# Side-chain changes in a minibinder against an NtrC family regulator

The starting design is a 66-residue minibinder that lays two helices against a mostly helical surface of its target, an NtrC family transcriptional regulator from Enterobacteriaceae. All structures and effects described here come from a structure prediction model, and real binding may differ.

Target sequence: MLSLLTPDLSNAERRLEMERSAMRFISALTMESIINHISVLNPQRILKEMEGVFNHLTSSLSLKPSRQVTLRFLIHCCCMVERIVINRKPLQMALESQPNLDARAFSVIKSAFLPIEDAYAIRLSDAEYFYIYELLYS

Starting design: GPSRPQRLYEAWFSRVVAIQFDFFDKLMALLTTSDGGPASRREFERLVRRNRRRNDRAIAAYLAAL

Backbone model:
Amino acid sequence: MLSLLTPDLSNAERRLEMERSAMRFISALTMESIINHISVLNPQRILKEMEGVFNHLTSSLSLKPSRQVTLRFLIHCCCMVERIVINRKPLQMALESQPNLDARAFSVIKSAFLPIEDAYAIRLSDAEYFYIYELLYS
Amino acid sequence: GPSRPQRLYEAWFSRVVAIQFDFFDKLMALLTTSDGGPASRREFERLVRRNRRRNDRAIAAYLAAL
């Protein structure tokens, strides 16, 4: 009985492991390209830090993010921190408020970035937090 | 409507995400059919070089438009 499931289950587990490895590798290549053009930050360090923030957020908010949400979060947040640290022009967001904003989720997001703000001596605007909120709930 | 810098960022971001999912699909196809031989390794290296080139072109275009 177990033999009928074992090959498919093993292949599915290998596939999932391959997918996670591929996503991490692709994220690193993307950050390498971005940082080679405009950055002084350590790409491996900031990516690892943003993965930590993402894992904390998805656990705290009980999210099951797609691969698309995961990639978008990692790329955006690494670019965002780099941009704010270097004092390049911030995103000029059209979104002022969200009519369906979950205030508790928004507060959790802000709290998750406090260590990043402290470590890099930066402050994220509410516009940056709204963009991150939209990414997570897209 | 959104500012020009915001429109440029969104366009670059959308393109980079699309580049990565195209690469993801090709990489997964390679890994599922590969036995780790020299031909598979050369194809992997080619996919990586192509992805780097596409990322570099996308960010260079974004920075030039600012």
């Amino acid at each position: 009985m177990l033999s009928l499931l074992t090959p498919d289950l093993s292949n599915a587990e290998r596939r999932l492991e391959m997918e996670r490895s591929a996503m991490r590798f692709i994220s690193a290549l993307t950050m390498e390209s971005i940082i080679n053009h405009i950055s002084v930050l350590n790409p491996q360090r900031i990516l690892k830090e943003m993965e930590g923030v993402f894992n904390h957020l998805t656990s705290s908010l009980s999210l099951k993010p797609s691969r698309q949400v995961t990639l978008r979060f990692l790329i955006h947040c690494c670019c965002m921190v780099e941009r704010i640290v270097i004092n390049r022009k911030p995103l000029q967001m059209a979104l002022e408020s969200q009519p369906n904003l979950d205030a508790r989720a928004f507060s959790v997001i802000k709290s998750a970035f406090l260590p990043i703000e402290d470590a890099y001596a930066i402050r994220l605007s509410d516009a940056e937090y709204f963009y991150i909120y939209e990414l997570l709930y897209s | 409507g959104p500012s020009r810098p915001q429109r440029l960022y969104e366009a670059w971001f959308s393109r980079v995400v699309a580049i990565q999912f195209d690469f993801f699909d090709k990489l997964m196809a390679l890994l599922t059919t590969s036995d780790g031989g020299p031909a598979s390794r050369r194809e992997f290296e080619r996919l990586v070089r192509r992805n780097r080139r596409r990322n570099d072109r996308a960010i260079a275009a974004y920075l030039a438009a600012l």

Helix 1 of the binder supplies most of the interface. Near its beginning, Q6, Y9 and E10 hydrogen-bond to the target's A94 backbone, H76 and Y131, respectively. Binder W12, F13, V17 and F21 follow the target helix running from R67 to C79, while Q20 hydrogen-bonds to target T30. Further along, binder F23, F24, L27, M28 and L31 cover the target helix between R15 and L29.

On helix 2, binder F44, V48 and R52 gather around target F25 and L29, with a salt bridge from R52 to target E32. Binder D56, I59 and L63 meet the target between S33 and I38. Each variant is compared with the running best, initially this design.

## Q6L

With Q6L, predicted binding is about the same. Leucine cannot make the glutamine's hydrogen bond to the backbone of target A94, and it only grazes target L91, M93 and Y131. Binder E10 also stops packing against Y131. The backbone hydrogen bond appears dispensable, but nothing is gained by giving it up, so Q6 stays.

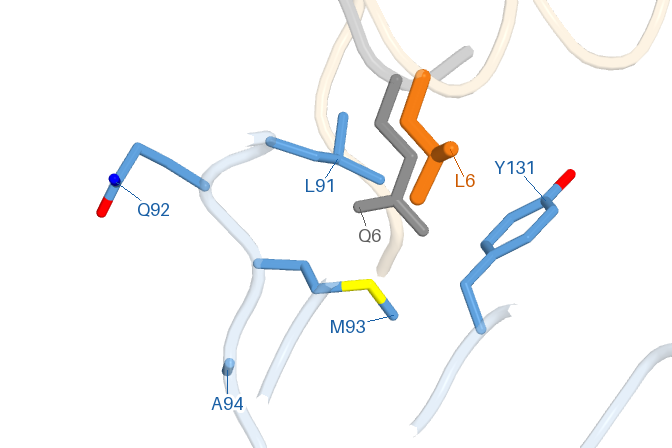
Q6L beside target L91, Q92, M93, A94 and Y131, with the old side chain in gray, the new one in orange and target residues in blue. Here and below, any dashes link polar atoms that lie close in one sampled model; the discussion ignores those that don't recur across predictions.

## F24Y

F24Y is predicted to be harmless, though no help. The phenylalanine lies against target E19, A22, M23, I26 and R67, and tyrosine keeps all of these except E19. The ring seems to do much the same job with or without a hydroxyl, and the change is not kept.

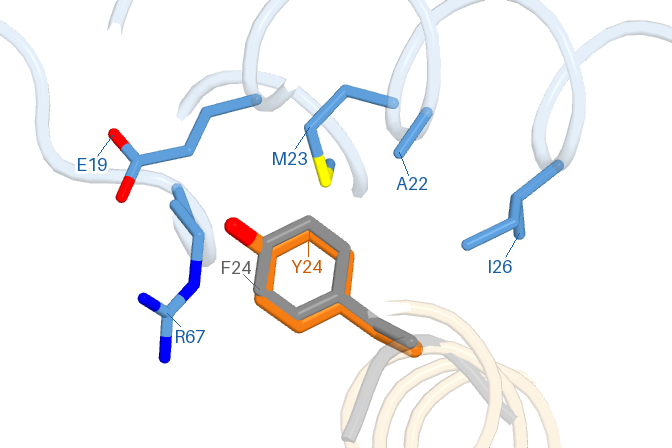
F24Y among target E19, A22, M23, I26 and R67.

## F44L

The modelled interaction holds steady with F44L. On helix 2, the phenylalanine rests against target F25, whereas the smaller leucine finds no lasting contact with the target. This suggests that the aromatic pairing contributes little. The starting design remains the running best.

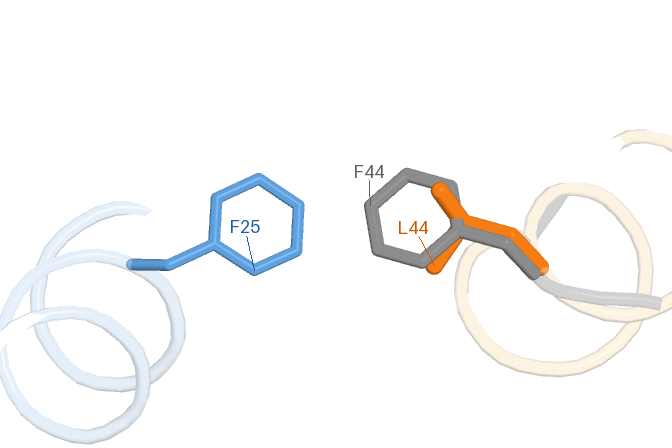
F44L next to target F25.

## Y9W

The Y9W variant is predicted to bind more weakly. The tyrosine both packs against target H76 and hydrogen-bonds to it. With tryptophan the model cannot place the binder reliably, so the new contacts are unknown. A larger ring without the hydroxyl may be unable to reproduce that pairing, and Y9 is retained.

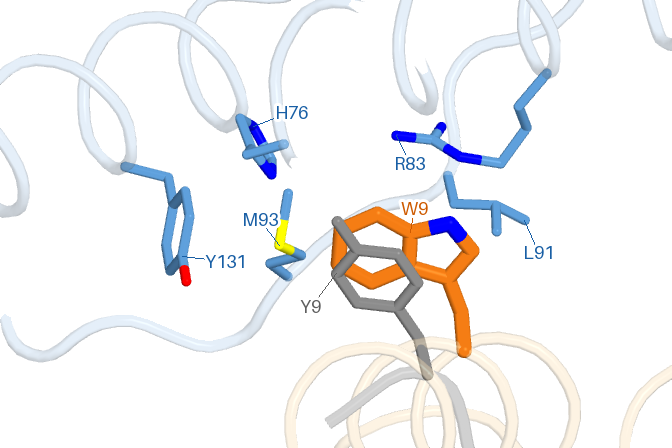
Y9W with target H76, R83, L91, M93 and Y131.

## E10V

E10V is predicted to diminish binding. The glutamate lies along target Y131 and hydrogen-bonds to it, while the valine variant yields no dependable arrangement of the complex. Valine has no polar side-chain group and is less suited to a helix, either of which could account for the loss. The change is dropped.

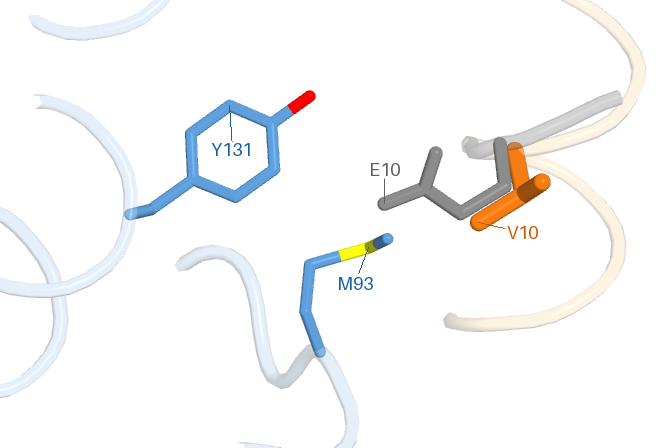
E10V near target M93 and Y131.

## F24K

Predicted binding hardly shifts with F24K. Lysine still touches target M23 and I26, presumably through its hydrocarbon stem, but gives up the ring's contacts with E19, A22 and R67.

The other end of helix 1 adjusts too. Binder Y9 loses its hydrogen bond to target H76, and binder E10 lets go of target Y131. In exchange, Y9 packs against target R72, E10 forms a salt bridge with that arginine, and binder Q6 settles against Y131. These gains may offset the losses, and F24 stays.

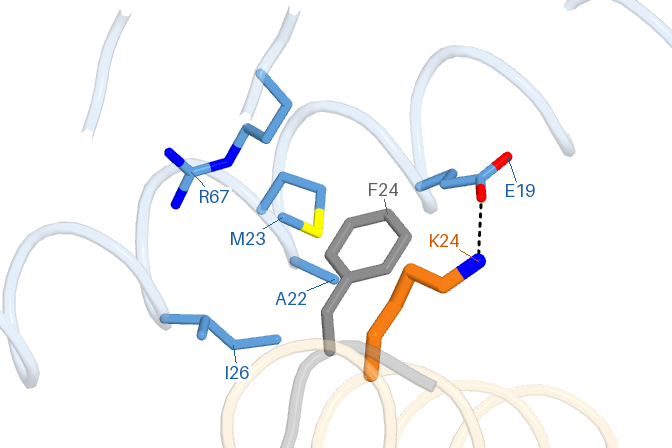
F24K with target E19, A22, M23, I26 and R67.

## F44Y

F44Y comes out about level with the running best in predicted binding. The original ring touches target F25, but the variant's placement is too uncertain to tell whether tyrosine does likewise. The contacts therefore offer no explanation, and the change is not carried forward.

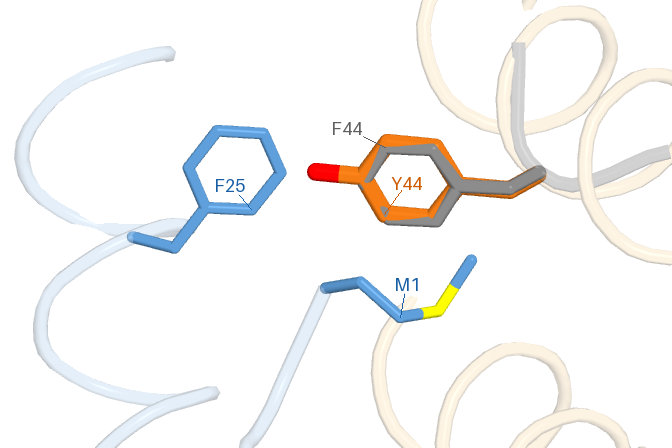
F44Y with target M1 and F25.

## M28N

The modelled interface deteriorates with M28N. Late in helix 1, methionine stretches across target R15, M18 and E19, where it can meet both another methionine and the carbon stems of charged side chains. Asparagine is shorter and polar, so it probably covers this patch poorly, although the model gives no trustworthy structure to check this against. M28 is kept.

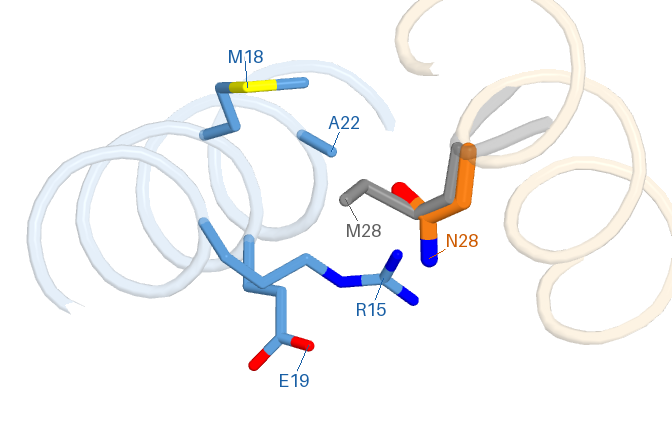
M28N, with the variant laid onto the earlier design's pose, beside target R15, M18, E19 and A22.

## L63R

The L63R variant is predicted to bind far more tightly. Near the end of helix 2, leucine packs against target H37 and I38, while arginine keeps only I38. Binder D56 also loses its packing against H37 and a backbone hydrogen bond with target S33.

These losses do not explain so large a gain. One possibility is that a charged side chain suits this edge of the interface better than a hydrophobic one. L63R becomes the running best.

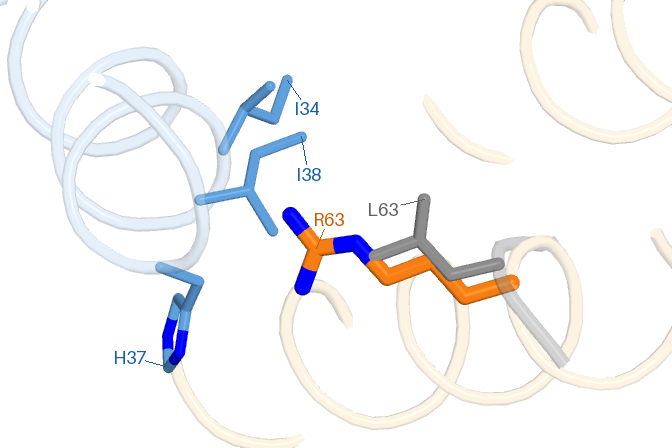
L63R alongside target I34, H37 and I38.

## F21L

Added to L63R, F21L is predicted to boost binding. In the middle of helix 1, phenylalanine touches target M23, R67, Q68 and L71. Leucine keeps all but M23, and binder F13 picks up a contact with target L135. A smaller hydrophobic side chain may let the helix sit more comfortably. The running best is now F21L+L63R.

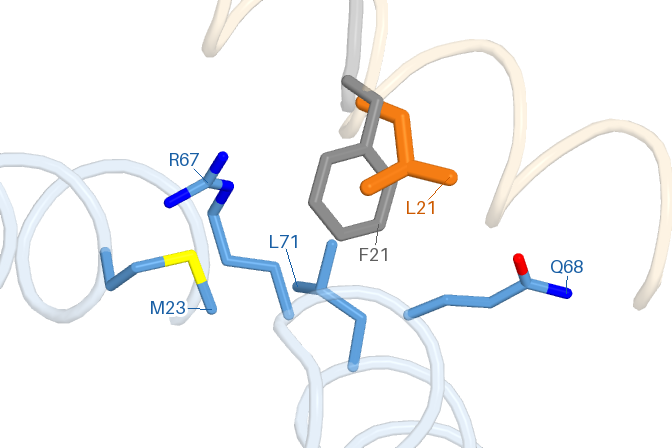
F21L among target M23, R67, Q68 and L71.

## F24Y on F21L+L63R

In this background, F24Y leaves the modelled interaction essentially unchanged. Tyrosine again keeps the packing against target A22, M23, I26 and R67 and loses E19, but this time it also hydrogen-bonds to R67. A new hydrogen bond need not bring a net gain, since both partners could otherwise bond to water. F24 remains.

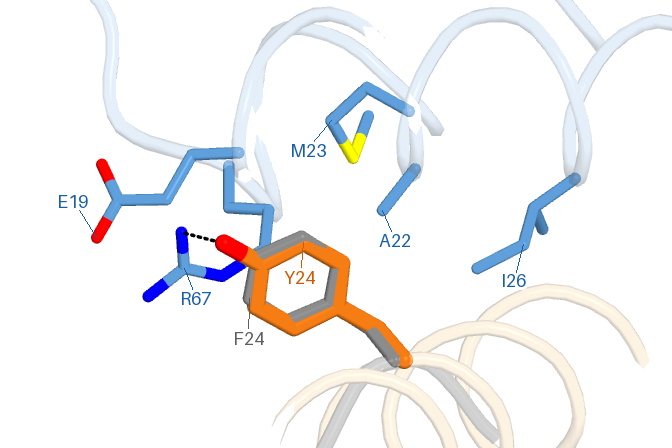
F24Y with target R67 and the surrounding E19, A22, M23 and I26.

## Y9L

Y9L is predicted to be very harmful. Leucine has neither the aromatic ring nor the hydroxyl that tyrosine presents to target H76, and the model no longer settles on a clear binding geometry. Taken with Y9W, this suggests that the site favors tyrosine's particular shape and polarity over hydrophobic bulk alone. The change is discarded.

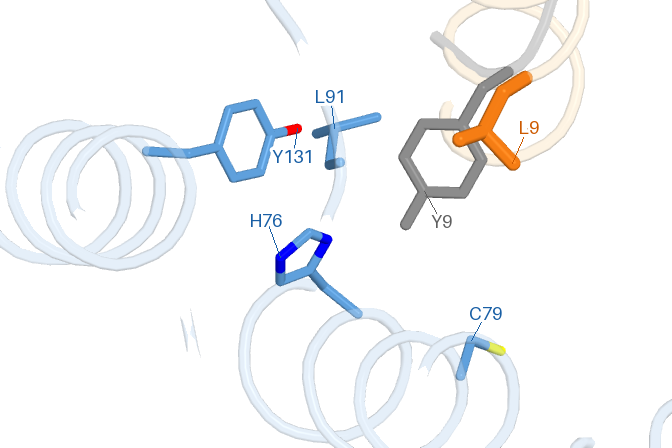
Y9L near target H76, C79, L91 and Y131.

## R63F

The modelled interaction gets weaker with R63F. In the running best, the arginine merely brushes target I34, whereas phenylalanine packs against target H37 and I38, as the original leucine does. Binder V16 also gains contact with target I75, and binder D56 a hydrogen bond to target S33.

The added contacts do not account for a decline, but the result fits the idea that this position prefers charge to hydrophobicity. R63 stays.

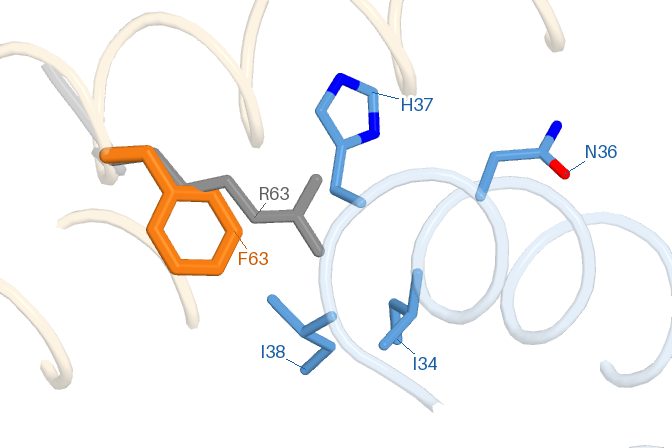
R63F beside target I34, N36, H37 and I38.

## F13L

With F13L, the modelled interface improves. Phenylalanine contacts target R72, I75, H76 and L135, and leucine retains only R72 and I75. Its neighbors gain, however: binder W12 now reaches target I75, and binder V17 reaches target Q68 and L71. Removing the bulky ring plausibly lets this stretch of helix 1 fit more closely against the target helix. The change is kept, giving F13L+F21L+L63R.

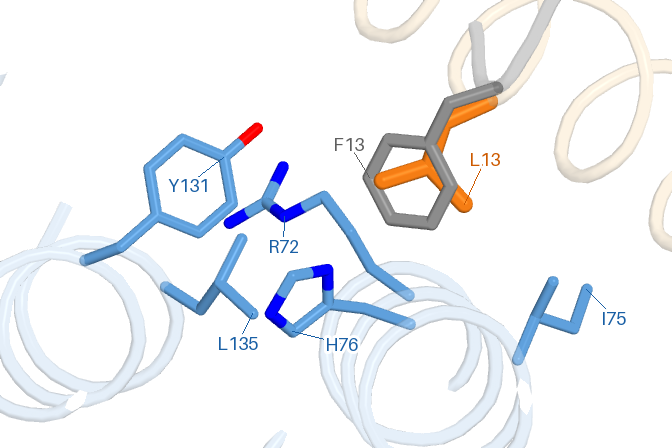
F13L among target R72, I75, H76, Y131 and L135.

## R63E

R63E makes little difference to predicted binding. By now the arginine has no persistent target contact, and glutamate only skims target H37. Binder I59 gains packing against H37, while binder E10 loses its hydrogen bond to target Y131. Tolerance of the reversed charge argues against a specific salt bridge at position 63 and points to a general preference for a water-friendly side chain. The running best keeps R63.

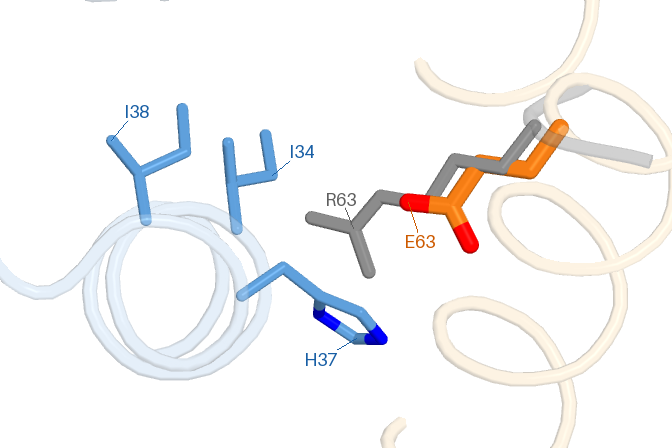
R63E near target I34, H37 and I38.

## E10D

The E10D variant is predicted to bind about as tightly as the running best. The shorter aspartate preserves the hydrogen bond to target Y131 but no longer packs against it, and binder Y9 takes up contact with that ring. Set beside E10V, this suggests that the carboxylate matters more than side-chain length. E10 is retained.

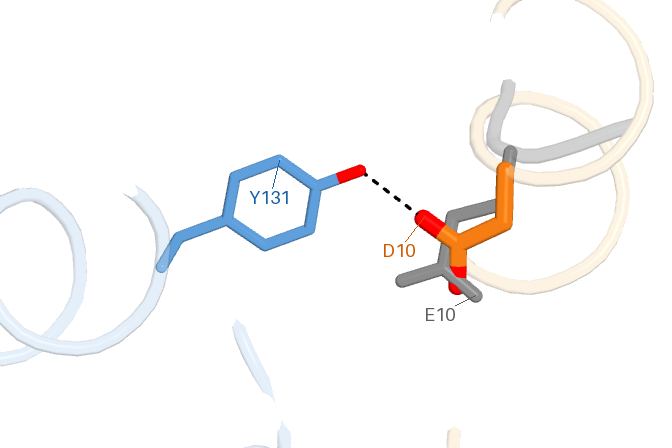
E10D next to target Y131.

## F23M

F23M is predicted to be neutral. The phenylalanine spans target F25, I26 and L29, while methionine touches only I26. A flexible hydrophobic side chain appears sufficient, perhaps because helix 2 also covers F25 and L29. The change is not adopted.

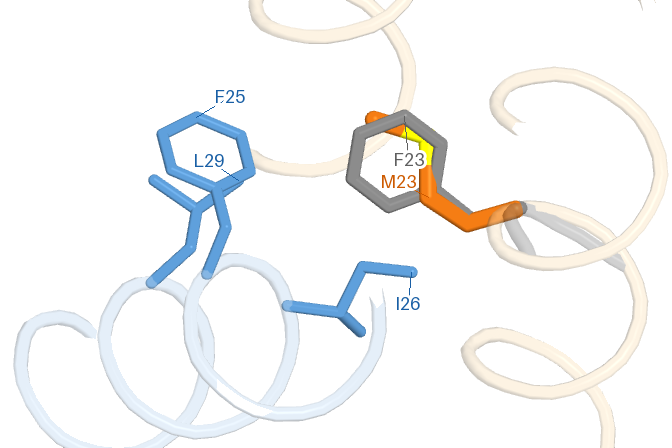
F23M with target F25, I26 and L29.

## The overall best: F13L+F21L+L63R

The top design in this series carries F13L+F21L+L63R. It is predicted to bind far more tightly than the starting design, and its interface is modelled with confidence.

Final design: GPSRPQRLYEAWLSRVVAIQLDFFDKLMALLTTSDGGPASRREFERLVRRNRRRNDRAIAAYRAAL

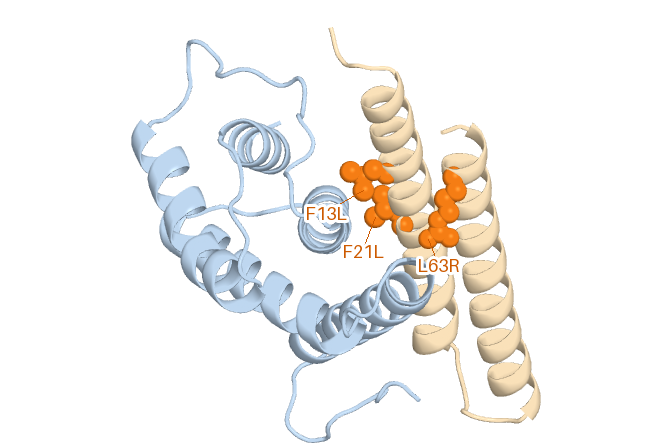
The whole final complex, with the target in pale blue, the binder in pale orange and the side chains that differ from the start as orange spheres.

## What this target wants from a binder

The predictions favor a long, largely hydrophobic helical face with polar anchors near its beginning. Those anchors are a tyrosine at binder position 9 for target H76 and an acidic residue at position 10 for target Y131. Toward the other end, methionine is preferred to asparagine at position 28, over target R15, M18 and E19.

In between, leucine is favored over phenylalanine at binder positions 13 and 21, facing the target helix that carries L71, R72 and I75. Binder W12, V17, Q20, L27 and L31 complete this face, and V48 and R52 support it from helix 2, though no variant tests their preferences. Positions 23, 24 and 44 tolerate the replacements tried. At position 63, which ends up without steady target contact, the predictions favor a charged residue of either sign.

The choices they disfavor are tryptophan or leucine at binder position 9, valine at 10, asparagine at 28, and leucine or phenylalanine at 63, even though those last side chains touch more of the target than arginine does.